# Reading a Binder Against a DUF985 Domain, One Change at a Time

## The target and its site

What are we trying to hold? The target is a DUF985 domain-containing protein, a member of a family named for having no assigned function.

Target sequence: MGERPELAAVLDMQPHPEGGWYRETWRSPVEFTPSGYGDTRAAATSIHFLLLPGERSAPHTVRSDELWFWHRGGPLLLNIDGEEIVLGPDVEHGQLLQAVVPGGVSQAARPAGDEYVLVSCIVSPGFDFADFRLD

The site mixes several surfaces. There are greasy and aromatic patches (Ile47, Val123, Phe127, Phe129, Phe132, Leu134), a stretch around Gln14, Pro15, His16, Pro17 and Tyr22, and scattered charges: acidic Asp12, Glu18, Glu24, Asp39 and Asp128, basic Arg4, Arg27 and Arg56.

The binder is a 64-residue minibinder with two helices, flanked by a short leading loop and a longer closing loop.

Starting design: RLRPDQMTPAQKAAAVLEMARGLAEAYVEAARRTGDLEELRERLENLADWVEFNLEHNRADPPQ

Modelled complex:
């Protein structure tokens, strides 16, 4: 413990228990009780998420929709229910700047190569641990 | 539900413990389905690191 990458330190990120580094950047002050959730949620929550080469986000499912937004580094391989897409800067050759993982759908992610990847992830309705399942 | 910036250190510690309980339960349940005890061991080690970090830095941010 104590081996925080310099970029994670600059962005004040902490280790994610499922892999990578994160920092909650926003939690909507608007709250409601979405149908089927059984309790209140923020309207949305967001994090910065950093994956270094060799790190990954393990397969998991969140009840809410999750949007991934690529910011910098190398390309990211995002697996959505068995289909792999590439987030990254090369929009002229089919890389995407963002993607939606529908609620209830399995997702996993890893850097495509030897570069780190920095993204934002937005969950709406906002993230609560009750909505999380490992696959 | 209090935001982390609205919590005392004791409230943050309690939130971290409750989240750690939930993660550990999810890890064991996943391992029960897969039989993959090596993956379970790695996840529990990562969980311990996550707890240590939050306690050392006085944080309680949910791991989205």
């Amino acid at each position: 413990m104590g081996e925080r990458p310099e970029l994670a330190a600059v962005l004040d990120m902490q280790p994610h228990p499922e892999g990578g580094w994160y920092r909650e950047t926003w939690r909507s002050p608007v709250e409601f009780t979405p149908s089927g959730y059984g309790d209140t949620r923020a309207a949305a929550t967001s994090i910065h998420f950093l994956l270094l080469p060799g790190e990954r986000s393990a397969p998991h499912t969140v009840r809410s929709d999750e949007l991934w937004f690529w910011h910098r580094g190398g390309p990211l391989l995002l697996n959505i229910d068995g289909e792999e897409i590439v987030l990254g800067p090369d929009v002229e050759h089919g890389q995407l700047l963002q993607a939606v993982v529908p609620g209830g759908v399995s997702q996993a992610a890893r850097p495509a190569g030897d570069e780190y990847v920095l993204v934002s992830c937005i969950v709406s309705p906002g993230f609560d641990f009750a909505d999380f399942r490992l696959d | 539900r209090l935001r982390p910036d609205q919590m005392t250190p004791a409230q943050k510690a309690a939130a971290v413990l409750e989240m750690a309980r939930g993660l550990a339960e999810a890890y064991v349940e996943a391992a029960r389905r897969t039989g993959d005890l090596e993956e379970l061991r790695e996840r529990l080690e990562n969980l311990a690191d996550w707890v240590e970090f939050n306690l050392e830095h006085n944080r309680a941010d949910p791991p989205q």

At the start, the binder's Leu23 on the first helix meets the target's Pro17 and Phe129. Trp50 and Phe53 on the second helix cover the region from Met1 to Tyr22, and the closing loop, residues 59 to 64, runs along His16 and into the pocket near Thr45 and Cys121. Everything here, structures and binding outcomes alike, comes from computation and not from the bench.

## The closing loop

Is the D61A mutant an improvement over the starting design for binding the target?

Result: Yes, a predicted improvement, and it becomes the best design so far. In the binder's closing loop, Asp61 lies against the target's Glu24, one negative charge beside another, while its backbone hydrogen-bonds to Tyr22. Ala61 keeps that backbone bond and drops the charge. The likely reason is relief of the repulsion.

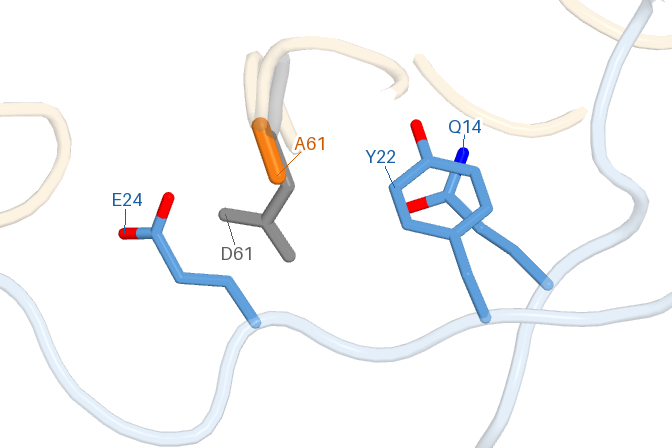
The D61A change in close-up, with the old side chain in gray, the new one in orange and the target's Gln14, Tyr22 and Glu24 in blue. Dashes in these pictures mark polar contacts in a single prediction; the discussion ignores those that don't recur across predictions.

Two residues along, is P63L likely to strengthen binding?

Result: No, it probably weakens it, so D61A remains the best design so far. Pro63 packs on the target's His16, Pro17 and Tyr22, and its backbone hydrogen-bonds to His16. Leu63 gains Phe129 but loses Tyr22 and the backbone bond. Nearby, Ala61 gives up its own backbone bond to Tyr22, though Pro62 picks one up, and the distant Arg1 loses a salt bridge with Asp39. Perhaps the bulkier leucine disturbs how the loop lies.

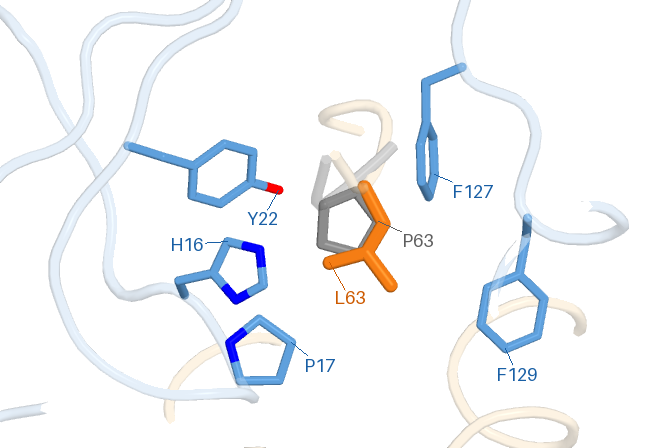
The P63L change in close-up, beside the target's His16, Pro17, Tyr22, Phe127 and Phe129.

## The first helix

I would like to ask, if you don't mind, whether L23Y + N46R + A60F is bad news for the binding of the binder.

Result: No, it's good news by prediction, and this triple mutant is now the best design so far. On the first helix, Leu23 touches the target's Pro17 and Phe129; Tyr23 reaches Glu18 and Phe132 as well. On the second helix, Asn46 only packs on Pro17, while Arg46 also hydrogen-bonds to Pro17's backbone through its side chain. Phe60, like Ala60, has no steady contact. Elsewhere Arg3 gains a salt bridge with Glu31 and Arg43 loses one with Glu18. A larger aromatic side chain at 23 may help, but three changes came together and the credit can't be divided.

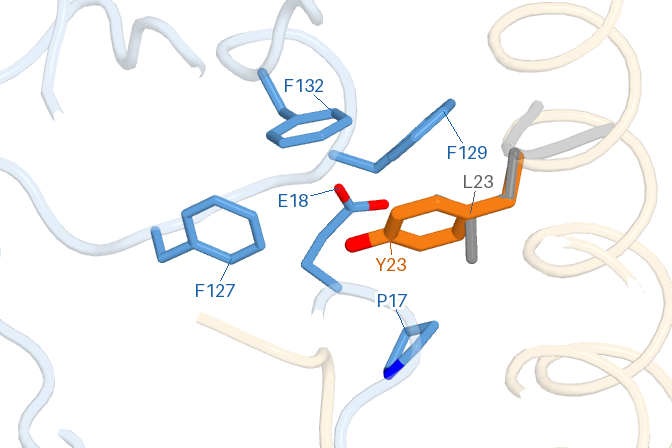
The L23Y change in close-up, beside the target's Pro17, Glu18, Phe127, Phe129 and Phe132.

Stay at that position. Can you tell me, please, whether binding to the target gets worse or better with the Y23E mutant?

Result: Worse, most likely, and by a large margin; the triple mutant stays the best design so far. Tyr23 packs on Pro17, Glu18, Phe129 and Phe132. Glu23 keeps only Phe129 and sets its negative charge near the target's Glu18. In the leading loop, Arg1 also loses its salt bridges with Asp39 and Asp128. The inference is simple: a charged side chain suits neither the aromatic patch nor an acidic neighbor.

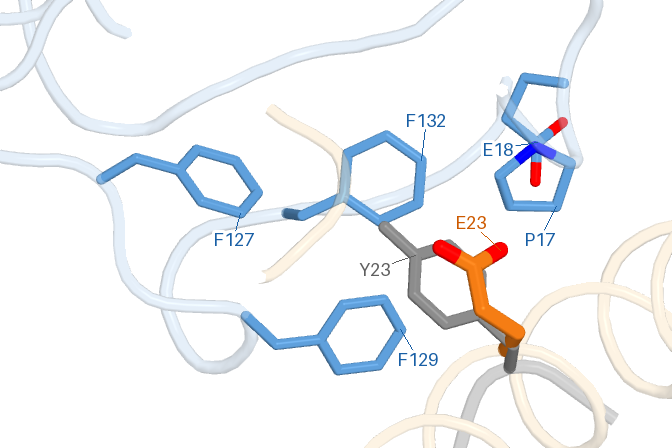
The Y23E change in close-up, beside the target's Pro17, Glu18, Phe127, Phe129 and Phe132.

Is the A20G + A26L mutant an improvement over the best design so far?

Result: Yes, an improvement, as modelled, and both changes are carried forward. Residue 20, on the first helix, has no steady target contact as alanine or as glycine. Further along the helix, Ala26 only grazes the target's Leu134, whereas Leu26 packs on Phe129 and Phe132. There is a price: Tyr23 no longer packs on Glu18, and Arg33 loses a hydrogen bond to the backbone of Asp135. The larger greasy side chain at 26 is the likelier source of the gain, though the pair was never separated.

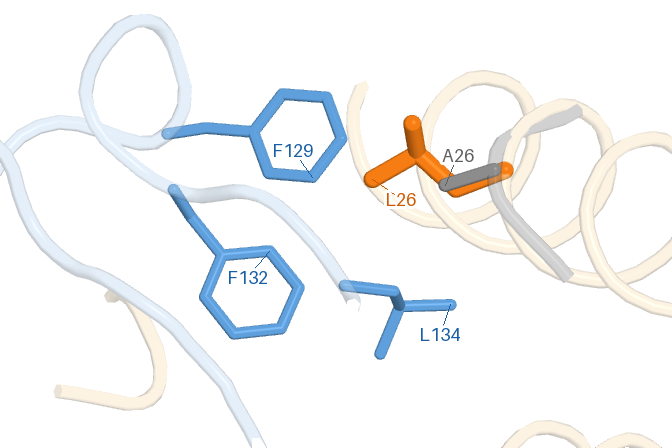
The A26L change in close-up, beside the target's Phe129, Phe132 and Leu134.

## The second helix and the tail

Is E39L + D49Q + Q64N likely to strengthen binding?

Result: No, probably neutral, so the best design so far is unchanged. On the second helix, residue 39 makes only light contact either way, near the target's Arg56, and residue 49 trades Met1 for Pro15. At the tail, Gln64 hydrogen-bonds to His16 through its backbone, and to Thr45 and the backbone of Cys121 through its side chain. Asn64 keeps all three bonds and the packing on Ile47 and Val123, losing only Phe127. Asparagine is shorter but still polar, which may be why the bonds survive. Any single effect could be hidden by the other two.

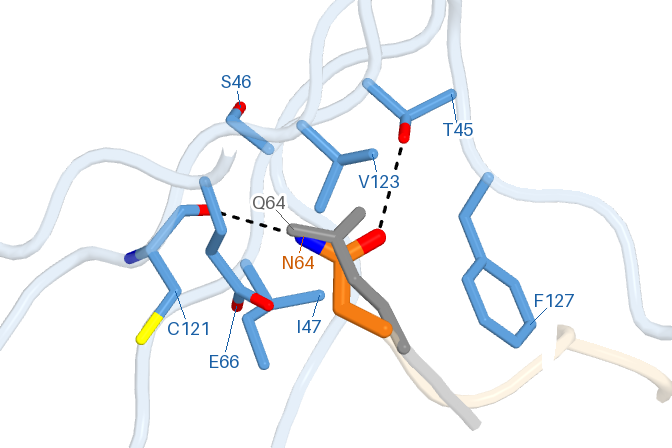
The Q64N change in close-up, beside the target's Thr45, Ser46, Ile47, Glu66, Cys121, Val123 and Phe127.

I would like to ask, if you don't mind, whether R59W is bad news for the binding of the binder.

Result: Yes, it's bad news, and the predicted loss is large; Arg59 stays. In the closing loop, Arg59 forms a salt bridge with the target's Asp12, even with Arg4's like charge close by. Trp59 packs on the target's Gln14 and Arg23 instead. Meanwhile the leading loop loosens: Arg3 and Pro4 both stop packing on Arg27. A neutral tryptophan cannot replace the charge pairing with Asp12, which probably accounts for part of the loss.

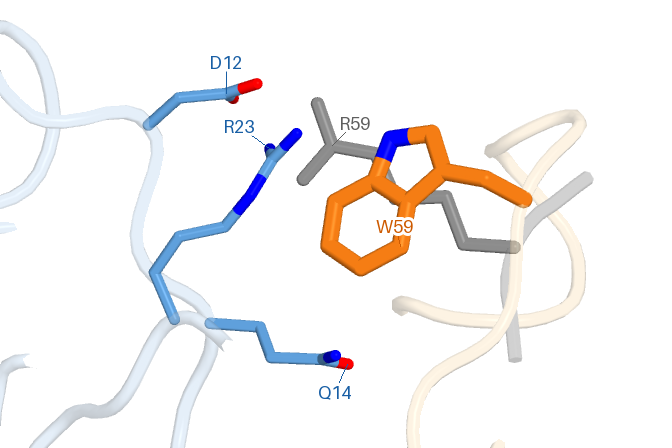
The R59W change in close-up, beside the target's Asp12, Gln14 and Arg23.

Can you tell me, please, whether binding gets worse or better with the Q64I mutant?

Result: Worse, most likely, and far worse; Gln64 is kept. Ile64 still packs on the target's Ile47, Val123 and Phe127, and its backbone still bonds to His16. What disappears is the side chain's hydrogen bonding to Thr45 and to the backbone of Cys121. Isoleucine has no polar group to offer there, so the greasy contacts alone seem not to be enough. Trp50 also loses its hydrogen bond to Gln14.

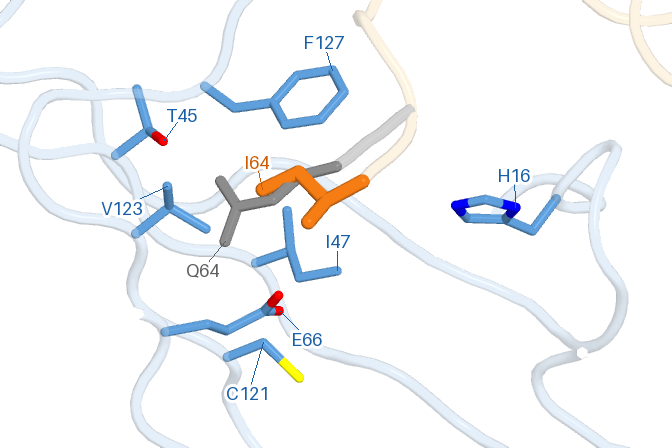
The Q64I change in close-up, beside the target's His16, Thr45, Ile47, Glu66, Cys121, Val123 and Phe127.

Is the F53I mutant an improvement over the best design so far?

Result: No, it's a step backward in the prediction, and Phe53 stays. Near the end of the second helix, Phe53 packs on the target's Met1, Arg4, Gln14 and Pro15. Ile53 holds on to Met1 and Pro15 only. Arg43 gains a salt bridge with Glu18, but Tyr23 loses Pro17. Isoleucine is smaller and has no aromatic ring, so it probably covers less of this surface.

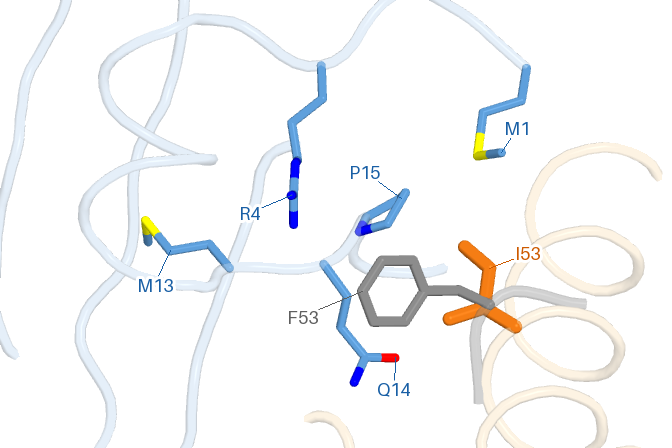
The F53I change in close-up, beside the target's Met1, Arg4, Met13, Gln14 and Pro15.

Back at the tail, is Q64W likely to strengthen binding?

Result: No, it probably weakens it, and the best design so far stands. Trp64 packs on the target's His16, Glu18, His60, Phe127 and Phe132, a broad set of contacts. Yet it gives up all of Gln64's hydrogen bonds, to His16, Thr45 and Cys121, along with the packing on Ile47 and Val123. Tryptophan is probably too large for the place glutamine occupies.

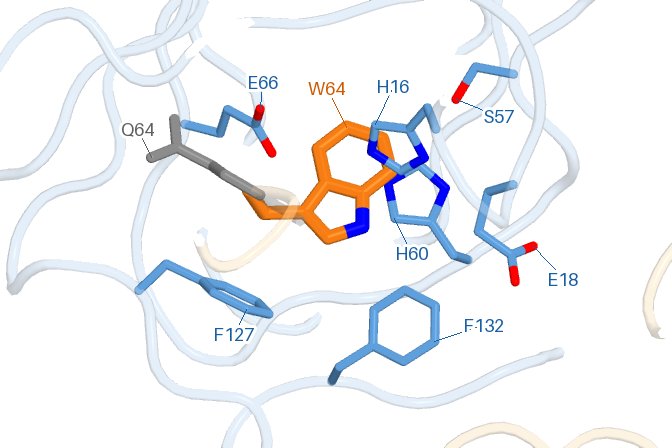
The Q64W change in close-up, beside the target's His16, Glu18, Ser57, His60, Glu66, Phe127 and Phe132.

What of a longer, flexible side chain at 53? I would like to ask, if you don't mind, whether F53M is bad news for the binding of the binder.

Result: Yes, it's bad news, as computed, and Phe53 stays again. Met53 keeps the target's Arg4, Gln14 and Pro15 and loses only Met1, while Leu47 gains a contact with Pro17. So modest a shift explains the drop only in part; the missing aromatic ring may be the rest.

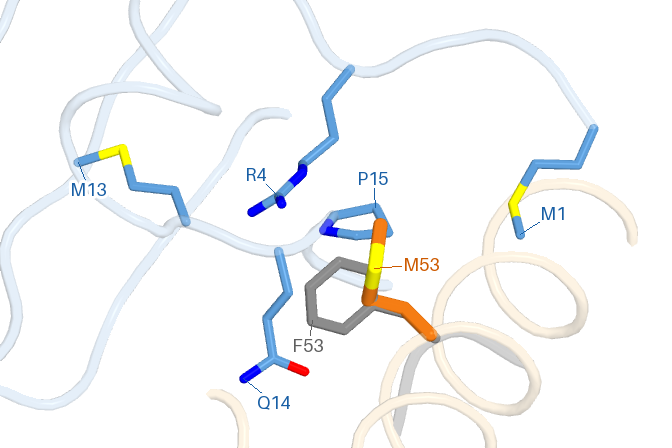
The F53M change in close-up, beside the target's Met1, Arg4, Met13, Gln14 and Pro15.

One turn back along the helix, can you tell me, please, whether binding gets worse or better with the W50M mutant?

Result: Worse, most likely, so Trp50 remains. Trp50 hydrogen-bonds to the target's Gln14 and Tyr22 and packs on Pro17 and Tyr22. Met50 keeps only Pro17. Arg43 gains a salt bridge with Glu18 and Leu47 a contact with Pro17, apparently without making up the difference. Two things vanish at once here, the hydrogen bonds and the aromatic packing, and this mutant alone cannot say which matters more.

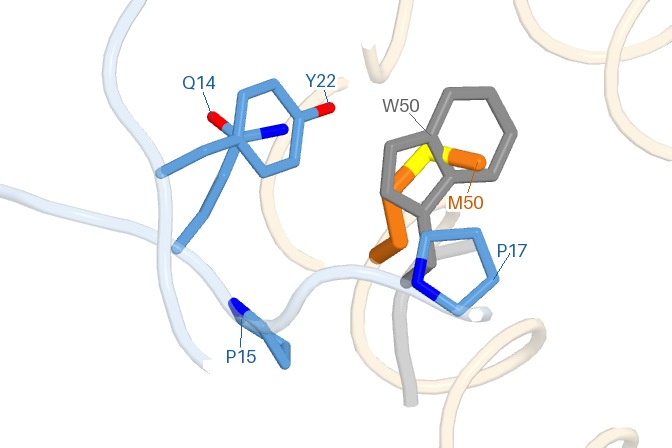
The W50M change in close-up, beside the target's Gln14, Pro15, Pro17 and Tyr22.

## Where loop and helix meet the target together

Is the P63D mutant an improvement over the best design so far?

Result: No, it's a step backward, and a large one by prediction; Pro63 is kept. Asp63 still packs on the target's His16 and Tyr22 but loses Pro17 and the backbone bond to His16. Arg3 and Pro4 come away from Arg27, and Trp50 loses its hydrogen bond to Gln14. A charged side chain is probably a poor match for a spot where proline packs snugly.

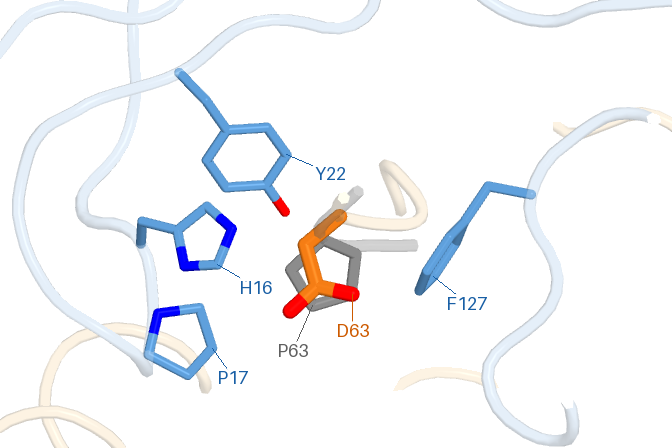
The P63D change in close-up, beside the target's His16, Pro17, Tyr22 and Phe127.

Is Y27K + N54Y + Q64F likely to strengthen binding?

Result: No, it probably weakens it, and severely, so none of the three is carried forward. Before the changes, Tyr27 on the first helix hydrogen-bonds to Glu18 and to the backbone of Pro17, Asn54 on the second bonds to Gln14, and Gln64 fills its polar role in the tail. Afterward the model places the binder too uncertainly for any new contact to be trusted. The blame can't be shared out among the three.

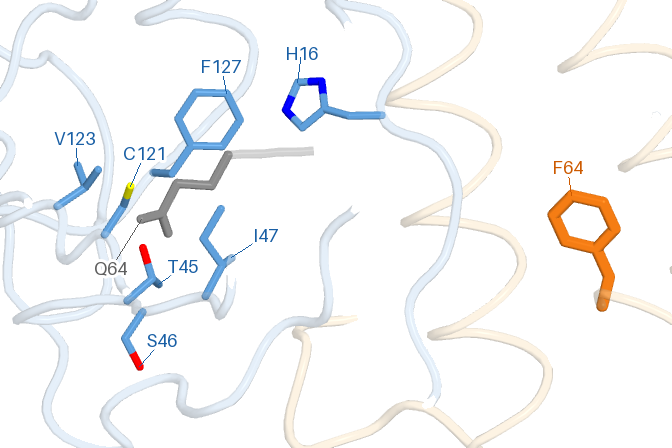
The Q64F change in close-up, laid onto the earlier design's pose, beside the target's His16, Thr45, Ser46, Ile47, Cys121, Val123 and Phe127.

I would like to ask, if you don't mind, whether W50Y is bad news for the binding of the binder.

Result: No, neither good nor bad, as predicted, and the best design so far keeps Trp50. Tyr50 loses the hydrogen bonds to the target's Gln14 and Tyr22 but still packs on Pro17 and Tyr22. Set this beside W50M, which lost the Tyr22 packing too. An aromatic ring seems to be what this position needs most, with small gains elsewhere, such as Met19 on Phe129, perhaps helping.

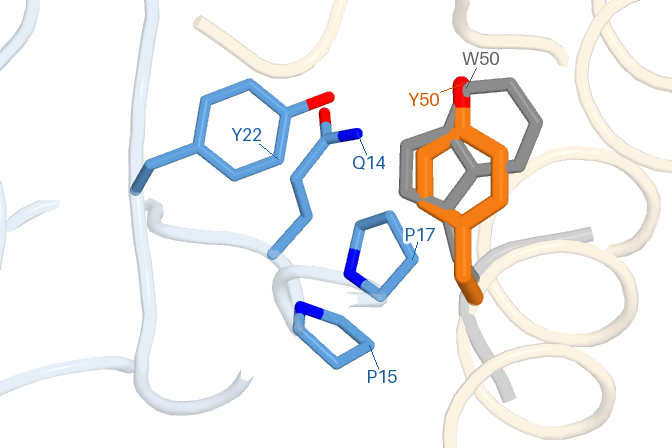
The W50Y change in close-up, beside the target's Gln14, Pro15, Pro17 and Tyr22.

Can you tell me, please, whether binding gets worse or better with the F53D mutant?

Result: Worse, most likely, and by a wide margin; Phe53 stays. Asp53 is left with a glancing touch on the target's Gln14, and Met1, Arg4 and Pro15 are all lost. Arg59 also loses its salt bridge with Asp12. A small, charged side chain cannot do the packing that phenylalanine does.

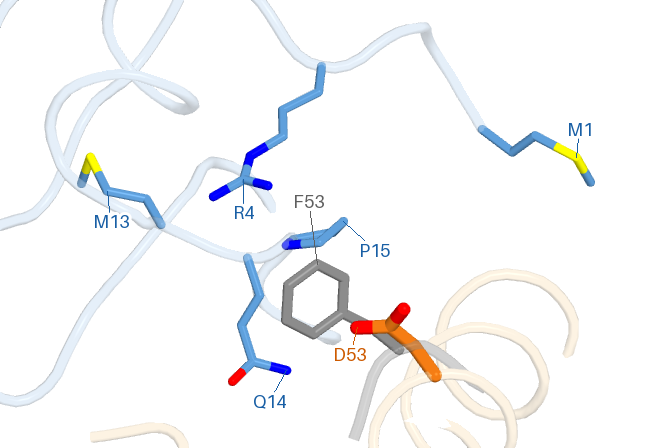
The F53D change in close-up, beside the target's Met1, Arg4, Met13, Gln14 and Pro15.

Is the R43V mutant an improvement over the best design so far?

Result: No, it's a step backward in the prediction, and Arg43 is kept. Midway along the second helix, Arg43 packs on the target's Leu134. Val43 loses that contact and merely brushes Pro17. Valine is probably too short to reach Leu134, though one lost contact may not be the whole story.

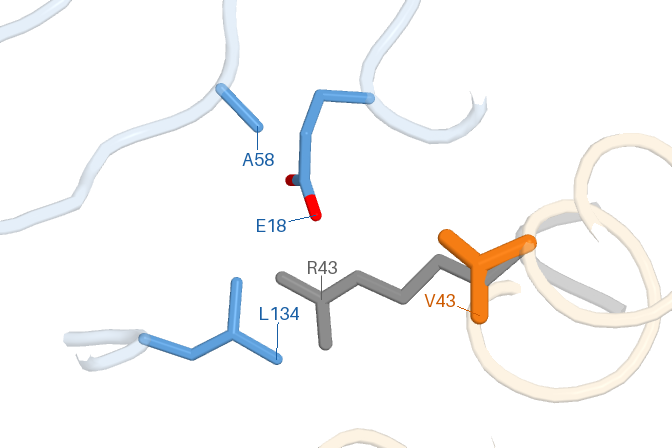
The R43V change in close-up, beside the target's Glu18, Ala58 and Leu134.

## What this target wants from a binder

The overall best is the design reached with A20G + A26L. It carries six changes from the start, D61A, L23Y, N46R, A60F, A20G and A26L, and is predicted to bind far better than the starting design.

Final design: RLRPDQMTPAQKAAAVLEMGRGYAELYVEAARRTGDLEELRERLERLADWVEFNLEHNRFAPPQ

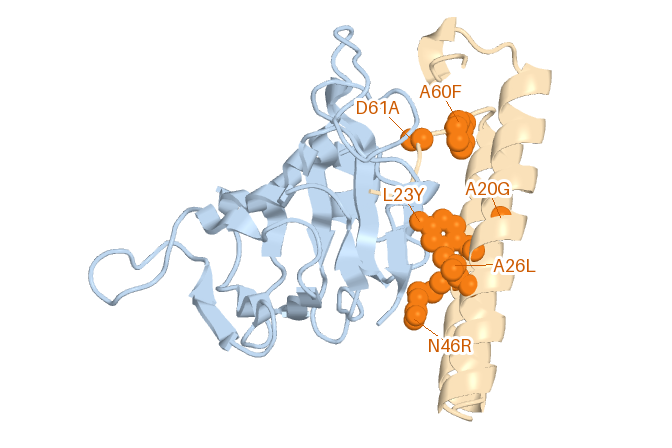
The whole final complex, with the target in pale blue, the binder in pale orange and the side chains that differ from the start as orange spheres.

So what do the predictions favor? On the first helix, a large aromatic at 23 and a greasy side chain at 26, facing the target's Phe129 and Phe132. Glutamate at 23 is clearly disfavored; the gains from tyrosine and leucine came in company, so their own shares stay uncertain.

On the second helix, they favor an aromatic at 50, where tryptophan and tyrosine fare alike and methionine does worse, and phenylalanine at 53, where isoleucine, methionine and especially aspartate all lose. Arginine at 43 is preferred to valine. Arginine at 46 looks useful but was never tested alone.

In the closing loop, they favor arginine at 59, paired with Asp12, and proline at 63, over both leucine and aspartate. At 61, avoid a negative charge beside Glu24. At 64, keep a side chain that can hydrogen-bond near Thr45 and Cys121: glutamine serves, asparagine appears tolerable within a neutral trio, and isoleucine and tryptophan lose despite their greasy contacts.

The broader lesson is to match each patch in kind: aromatic and greasy against the phenylalanines, polar in the Thr45 pocket, positive near Asp12, and no negative charge beside Glu18 or Glu24.